Engineer: The target is the transcription regulator PadR N-terminal domain-containing protein from Alphaproteobacteria.

Target sequence: MDIAAWQTQLRKGAAELAVLSVLGRGERYGLQLLHAVNAAGELVTEGGLYPLLSRLEKSGRIAARWDVPATGNPRKFYTLTDEGRRLAAEMRAGWIAFRTTIATIVEQEDEHGA

Starting minibinder: DDEEEEDLEEDIRELIEAIATAMVRFILRNIRSSGLSPEELAERFKDQFMRNVARDRAANGEPADDQGFSLADMREIAERAMEVFRERLRRQ

Structure prediction before any mutation:
Amino acid sequence: MDIAAWQTQLRKGAAELAVLSVLGRGERYGLQLLHAVNAAGELVTEGGLYPLLSRLEKSGRIAARWDVPATGNPRKFYTLTDEGRRLAAEMRAGWIAFRTTIATIVEQEDEHGA
Amino acid sequence: DDEEEEDLEEDIRELIEAIATAMVRFILRNIRSSGLSPEELAERFKDQFMRNVARDRAANGEPADDQGFSLADMREIAERAMEVFRERLRRQ
């Protein structure tokens, strides 16, 4: 397994929480969401984002609406539902516990052989 | 592939409904002052919508929406919104 494939799996595992977290701070259309999720480093591609949004909508975690402005192009805005907020909070807590567990194991190398 | 096509079709239907709703709002704002029929106002809305979409894309280069609909796709969607509007009119 090369390192790039490993990193891709890590990104896929975290992408849903990242999307829900960004939407917890306000509604976004797709390109805004893509840019916000990737602001600190590439986490998700455009090709990965839209299938994820579709699954979240079908599962009731986000809602979408089309905005048809007087000028410019229509845009599809995404918002976090009440169910999405509850699940995002649970996912965040689980992520913190998972991060702590992994960090404990990985950082022991510094104590034993650094 | 079949899942992506079903998602796209659902998204198109949602957009069609949104455009038809915007069309009705435009008609209601303009019906008394225009001297035009609801059908004529709907046609004006459709033409203005297509001009605005084309102008915005030419000026900004930005994708029009999250699904990457072409101008030809948007024209077809706008025509289908006219059909939805006409159906709504008949149900009165």

Analyst: Every structure and binding outcome discussed here is computed rather than measured.

Engineer: Does changing the binder's aspartate 11 to threonine and glutamine 67 to glycine improve binding, or is it a liability?

Analyst: It's a major predicted liability. Asp11 hydrogen-bonds to target Trp66 and forms a salt bridge with target Lys76, while Gln67 only grazes the surface. The variant has no reliable placement, possibly reflecting the lost charge or a looser loop.

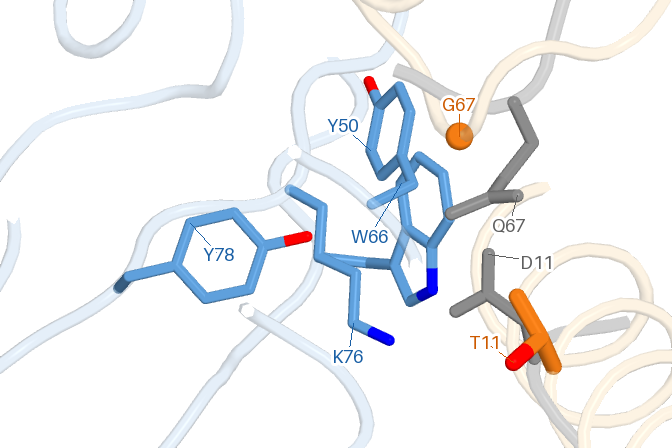
Aspartate 11 to threonine and glutamine 67 to glycine, old side chains gray and new orange, with target Tyr50, Trp66, Lys76 and Tyr78 blue. Only one of the repeated predictions is pictured each time, with dashes for its possible hydrogen bonds; some don't hold up in repeat predictions, and the text doesn't count them.

Engineer: Briefly, what follows from leucine 15 to lysine with phenylalanine 69 to leucine?

Analyst: A steep predicted decline. Both original residues rest against target Trp66, and Leu15 also meets target Pro74. No convincing complex emerges, perhaps because lysine brings charge into a hydrophobic patch.

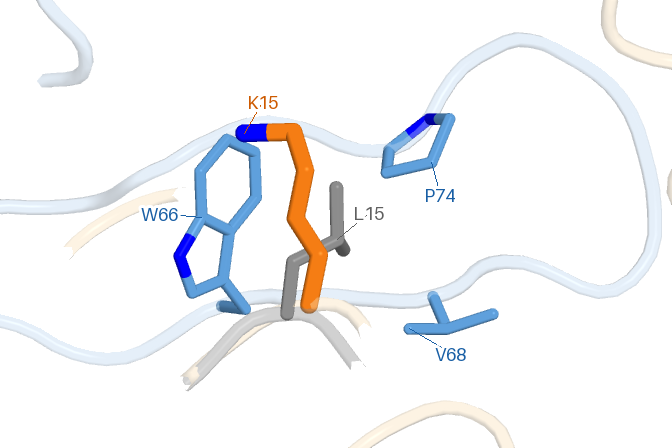
Leucine 15 to lysine, overlaid on the earlier pose, with target Trp66, Val68 and Pro74.

Engineer: Is aspartate 11 to leucine with glutamate 62 to phenylalanine harmful or helpful?

Analyst: Harmful, the predictions say. Leu11 still touches target Trp66 and Lys76 but loses the hydrogen bond and salt bridge, and Phe62 gives up a bridge to target Arg75. New contacts from binder Glu10 and Glu14 apparently don't compensate.

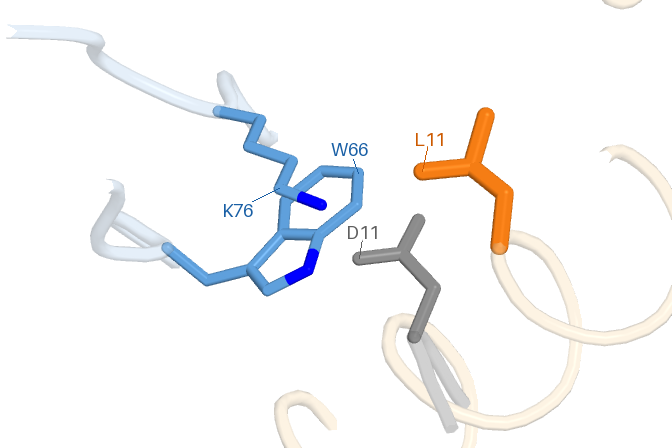
Aspartate 11 to leucine, with target Trp66 and Lys76.

Engineer: For tighter binding, is alanine 64 to glycine with phenylalanine 69 to isoleucine worth synthesizing?

Analyst: Probably not; predicted binding looks unchanged. In the binder's loop, Gly64 gains a backbone hydrogen bond to target Asn73, while Ile69 largely loses touch with target Trp66. The effects may cancel.

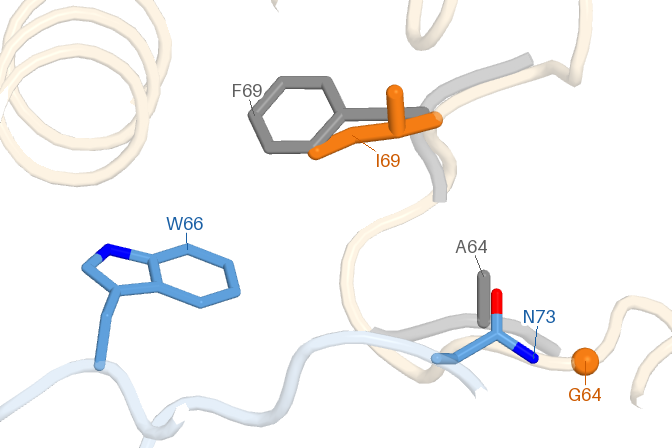
Alanine 64 to glycine and phenylalanine 69 to isoleucine, with target Trp66 and Asn73.

Engineer: Is leucine 15 to glutamine with aspartate 56 to glutamate an upgrade or a downgrade?

Analyst: A large predicted downgrade, with no dependable pose. Polar glutamine may suit target Trp66 and Pro74 poorly, and lengthening Asp56 could disturb its hydrogen bond to target Asn73.

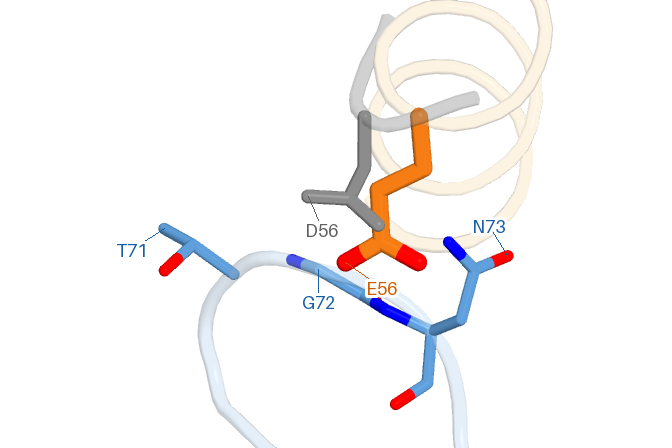
Aspartate 56 to glutamate, overlaid on the earlier pose, with target Thr71, Gly72 and Asn73.

Engineer: Does leucine 15 to isoleucine with valine 53 to isoleucine improve binding, or is it a liability?

Analyst: It's a predicted liability. Ile15 keeps target Trp66 and Pro74 as partners, while position 53, in the second helix, moves from target Asn73 to Pro74. These contacts don't explain the decline.

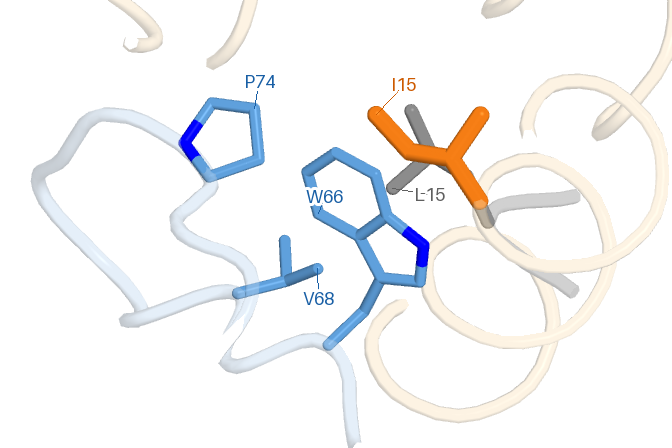
Leucine 15 to isoleucine, with target Trp66, Val68 and Pro74.

Engineer: What is the binding consequence of glutamate 14 to aspartate with glutamate 62 to aspartate?

Analyst: Essentially none, as modelled. The shorter side chains lose their salt bridges to target Lys76 and Arg75, respectively, suggesting neither bridge is essential.

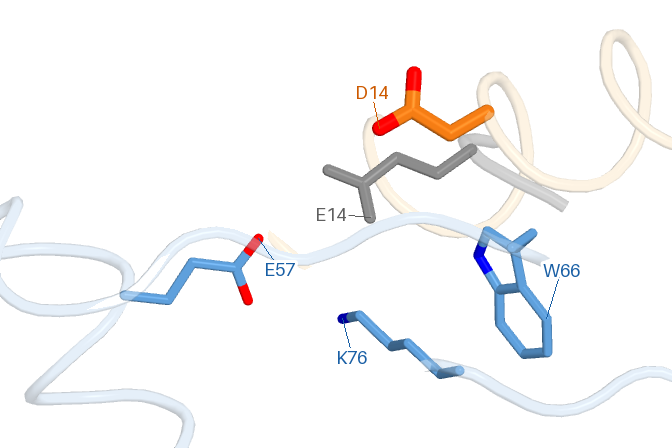
Glutamate 14 to aspartate, with target Glu57, Trp66 and Lys76.

Engineer: Is alanine 18 to serine with asparagine 52 to threonine harmful or helpful?

Analyst: Harmful, by prediction. Ser18 loses most of alanine's contact with target Trp66. Thr52 lies against target Thr71 and Gly72 but lacks asparagine's hydrogen bond to the backbone of target Ala70. Either loss could matter.

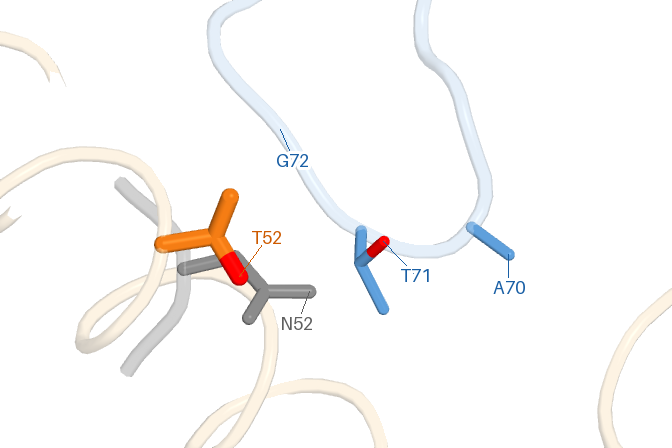
Asparagine 52 to threonine, with target Ala70, Thr71 and Gly72.

Engineer: Is leucine 15 to phenylalanine with asparagine 52 to aspartate worth synthesizing?

Analyst: Likely yes; predicted binding beats the starting design, so this becomes the current lead. Phe15 reaches target Val68 as well as Trp66 and Pro74, plausibly filling that hydrophobic patch better. Asp52 hydrogen-bonds to the target backbone at Gly72 instead of Ala70. Either may outweigh the polar contacts that binder Asp7 and Glu14 lose, and both changes carry forward.

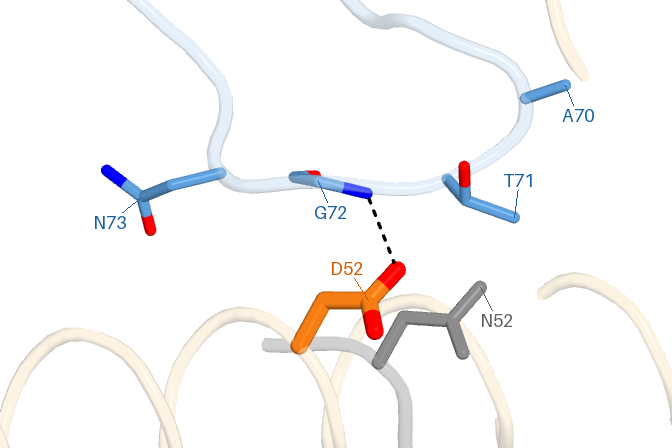
Asparagine 52 to aspartate, with target Ala70, Thr71, Gly72 and Asn73.

Engineer: On this lead, is aspartate 11 to threonine with glutamine 67 to glycine an upgrade or a downgrade?

Analyst: A severe predicted downgrade. The binder sits differently, with Thr11 against target Tyr50 instead of bonded to Trp66 and Lys76. Gly67 also loses the contact glutamine makes with target Trp66 in the current lead.

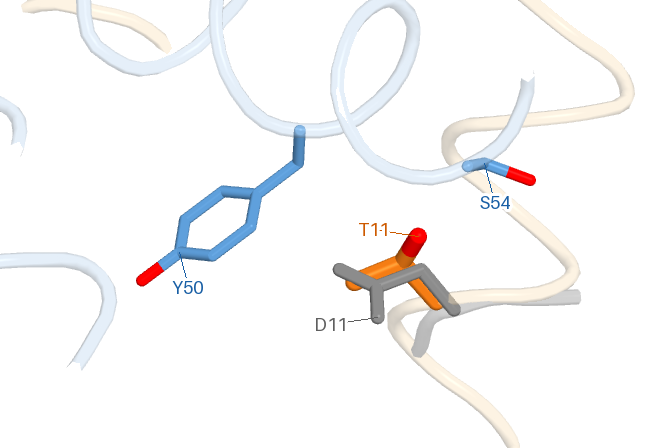
Aspartate 11 to threonine, with the old binder overlaid, beside target Tyr50 and Ser54.

Engineer: Does glutamine 48 to arginine with glutamine 67 to glycine improve binding, or is it a liability?

Analyst: It's a serious predicted liability, leaving no trustworthy pose. Gln48 only brushes target Ala70, whereas Gln67 leans on target Trp66. Glycine 67 is a recurring suspect, though it hasn't appeared alone.

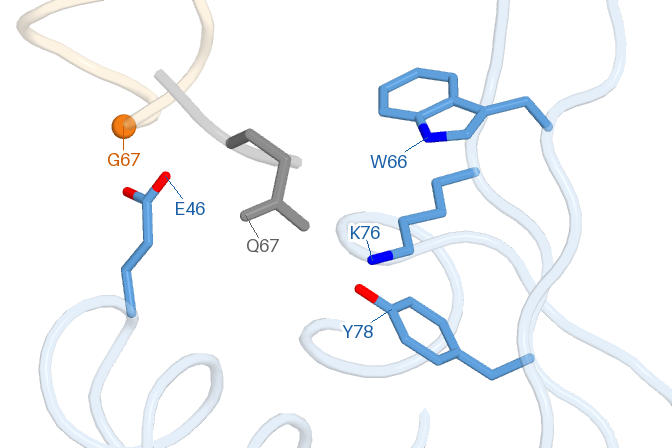
Glutamine 67 to glycine, overlaid on the earlier pose, with target Glu46, Trp66, Lys76 and Tyr78.

Engineer: Sum up the effect of aspartate 11 to valine with aspartate 66 to glutamate.

Analyst: A sharp computed decline. In a different pose, Val11 meets target Tyr50, and binder Glu66 loses aspartate's hydrogen bond to the backbone of target Gly30. Valine can't reproduce Asp11's polar bonds, which may help orient the first helix.

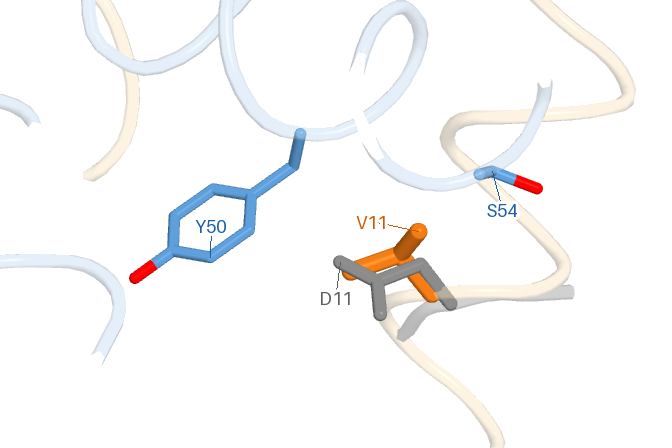
Aspartate 11 to valine, with the old binder overlaid, beside target Tyr50 and Ser54.

Engineer: Is alanine 22 to leucine with aspartate 66 to tryptophan harmful or helpful?

Analyst: Very harmful, as modelled, with no credible placement. Ala22 sits against target Val68, and Asp66 bonds to target Gly30. Extra bulk might crowd either site.

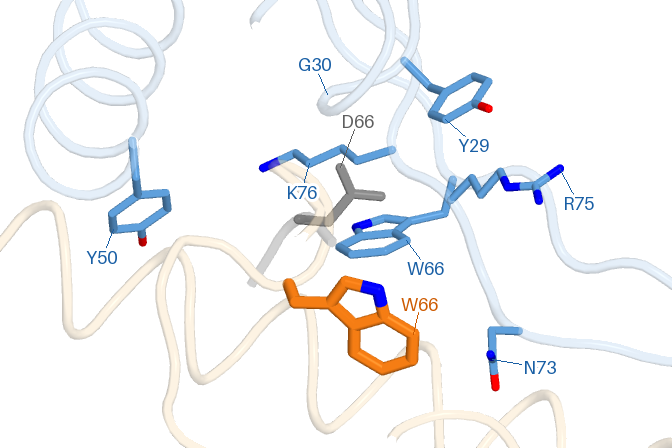
Aspartate 66 to tryptophan, with target residues including Gly30, Tyr50 and Trp66.

Engineer: Is aspartate 56 to serine with aspartate 66 to arginine worth synthesizing?

Analyst: Probably not; expected binding is about the same. Ser56 keeps contact with target Asn73, while Arg66 trades the bond to target Gly30 for a salt bridge with target Glu46, perhaps an even exchange.

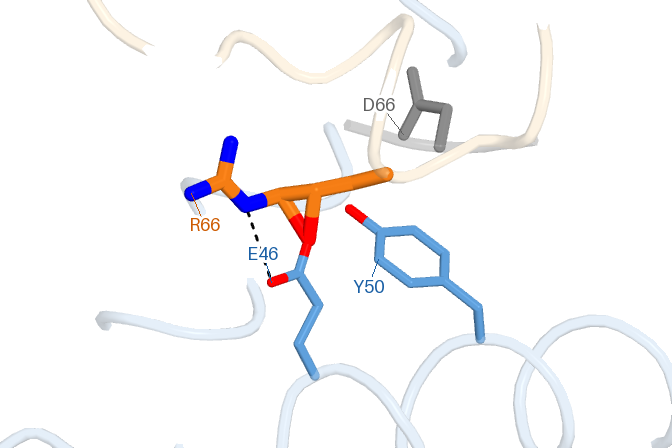
Aspartate 66 to arginine, with the old binder overlaid, beside target Glu46 and Tyr50.

Engineer: Is glutamate 14 to glycine with aspartate 56 to glutamate an upgrade or a downgrade?

Analyst: A big predicted downgrade. Gly14 removes a like charge near target Glu57 and Glu56 still touches target Asn73, though binder Val53 loses target Pro74. The contacts explain little; glycine may destabilize the first helix.

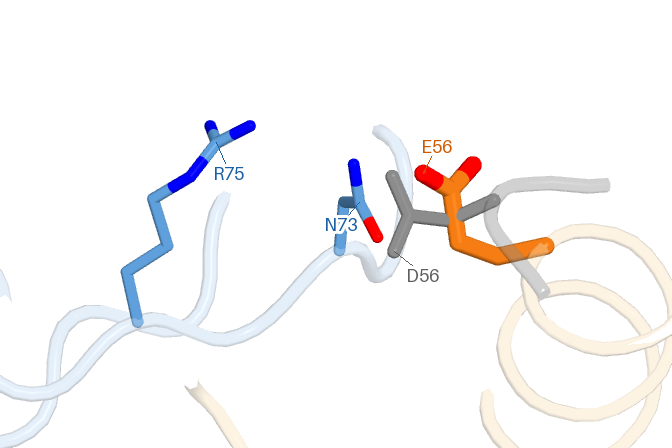
Aspartate 56 to glutamate, with target Asn73 and Arg75.

Engineer: Does aspartate 11 to asparagine with glutamine 48 to arginine improve binding, or is it a liability?

Analyst: Neither; it's predicted to be neutral. Asn11 hydrogen-bonds to target Trp66 and Lys76, suggesting those bonds matter more than charge. Arg48 takes over binder Asp52's contact with target Thr71. Its tolerance here casts more suspicion on glycine 67.

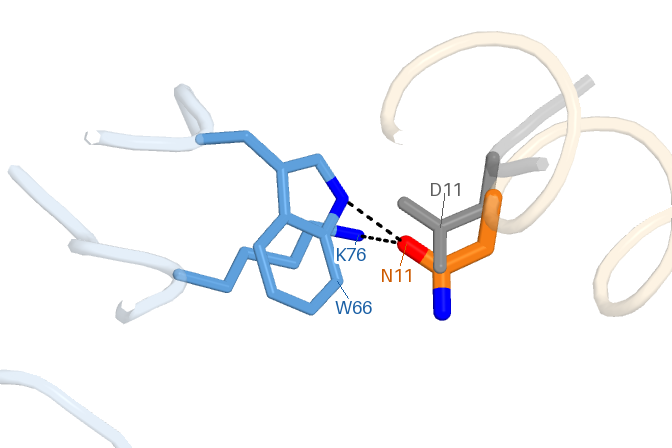
Aspartate 11 to asparagine, with target Trp66 and Lys76.

Engineer: Briefly, what follows from aspartate 56 to serine with aspartate 66 to leucine?

Analyst: A large predicted improvement, making this the current lead. Ser56 still touches target Asn73. Leu66 gives up a hydrogen bond to nestle against target Gly30, Leu49 and Tyr50, and binder Asp11 and Gln67 also engage that tyrosine. The arginine 66 variant shares Ser56, so leucine makes the difference, probably by matching this nonpolar surface.

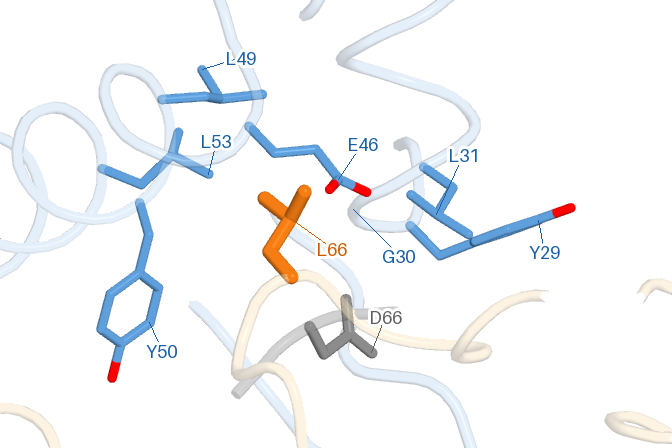
Aspartate 66 to leucine, with target residues including Gly30, Leu49 and Tyr50.

Engineer: Is phenylalanine 15 to tryptophan with alanine 64 to tyrosine an upgrade or a downgrade?

Analyst: A predicted downgrade. Tyr64 reaches further than alanine, touching target Asn73 and bonding to the backbone of target Pro74. But the pose shifts: Trp15 loses target Val68 and Pro74, and Asp11 loses its hydrogen bonds to target Tyr50 and Trp66. Either larger ring might displace the binder.

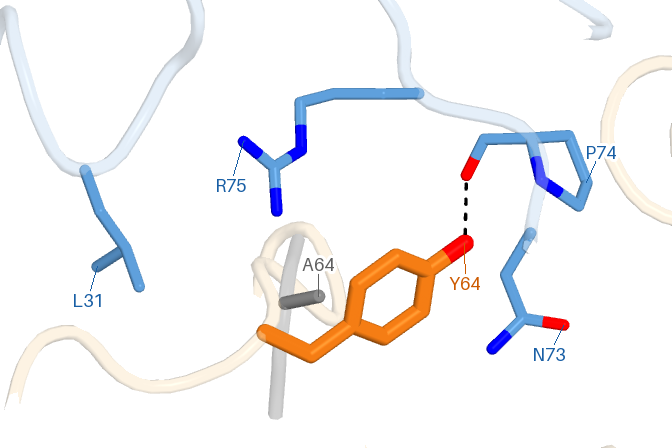
Alanine 64 to tyrosine, with target Leu31, Asn73, Pro74 and Arg75.

Engineer: Which design is best overall?

Analyst: The one combining leucine 15 to phenylalanine, asparagine 52 to aspartate, aspartate 56 to serine and aspartate 66 to leucine. It is predicted to bind far better than the start, with a confidently modelled interface.

Final sequence: DDEEEEDLEEDIREFIEAIATAMVRFILRNIRSSGLSPEELAERFKDQFMRDVARSRAANGEPADLQGFSLADMREIAERAMEVFRERLRRQ

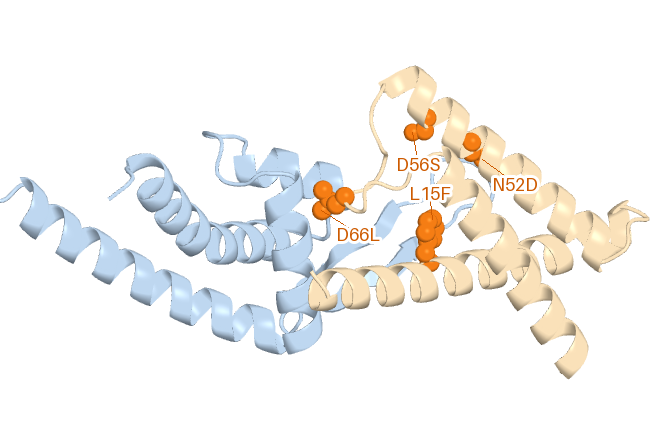
The final complex, target pale blue and binder pale orange, with side chains that differ from the start as orange spheres.

Engineer: What does this target want from a binder?

Analyst: The predictions favor covering two hydrophobic patches. Target Trp66, Val68 and Pro74 take phenylalanine at binder position 15, supported by binder Ile19, Ala22, Phe49 and Phe69. Target Gly30, Leu49 and Tyr50 take leucine at binder position 66. They also favor aspartate or asparagine at 11, bonding to target Trp66 and Lys76. Along the target's loop, binder Asp52 supplies a hydrogen bond to the backbone, and a short serine or aspartate suits 56.

They disfavor threonine or aliphatic residues at 11; lysine, glutamine, isoleucine or tryptophan at 15; glycine at 14 or 67; glutamate at 56; and leucine at 22 with tryptophan at 66. Those changes all come in pairs, so individual blame remains an inference.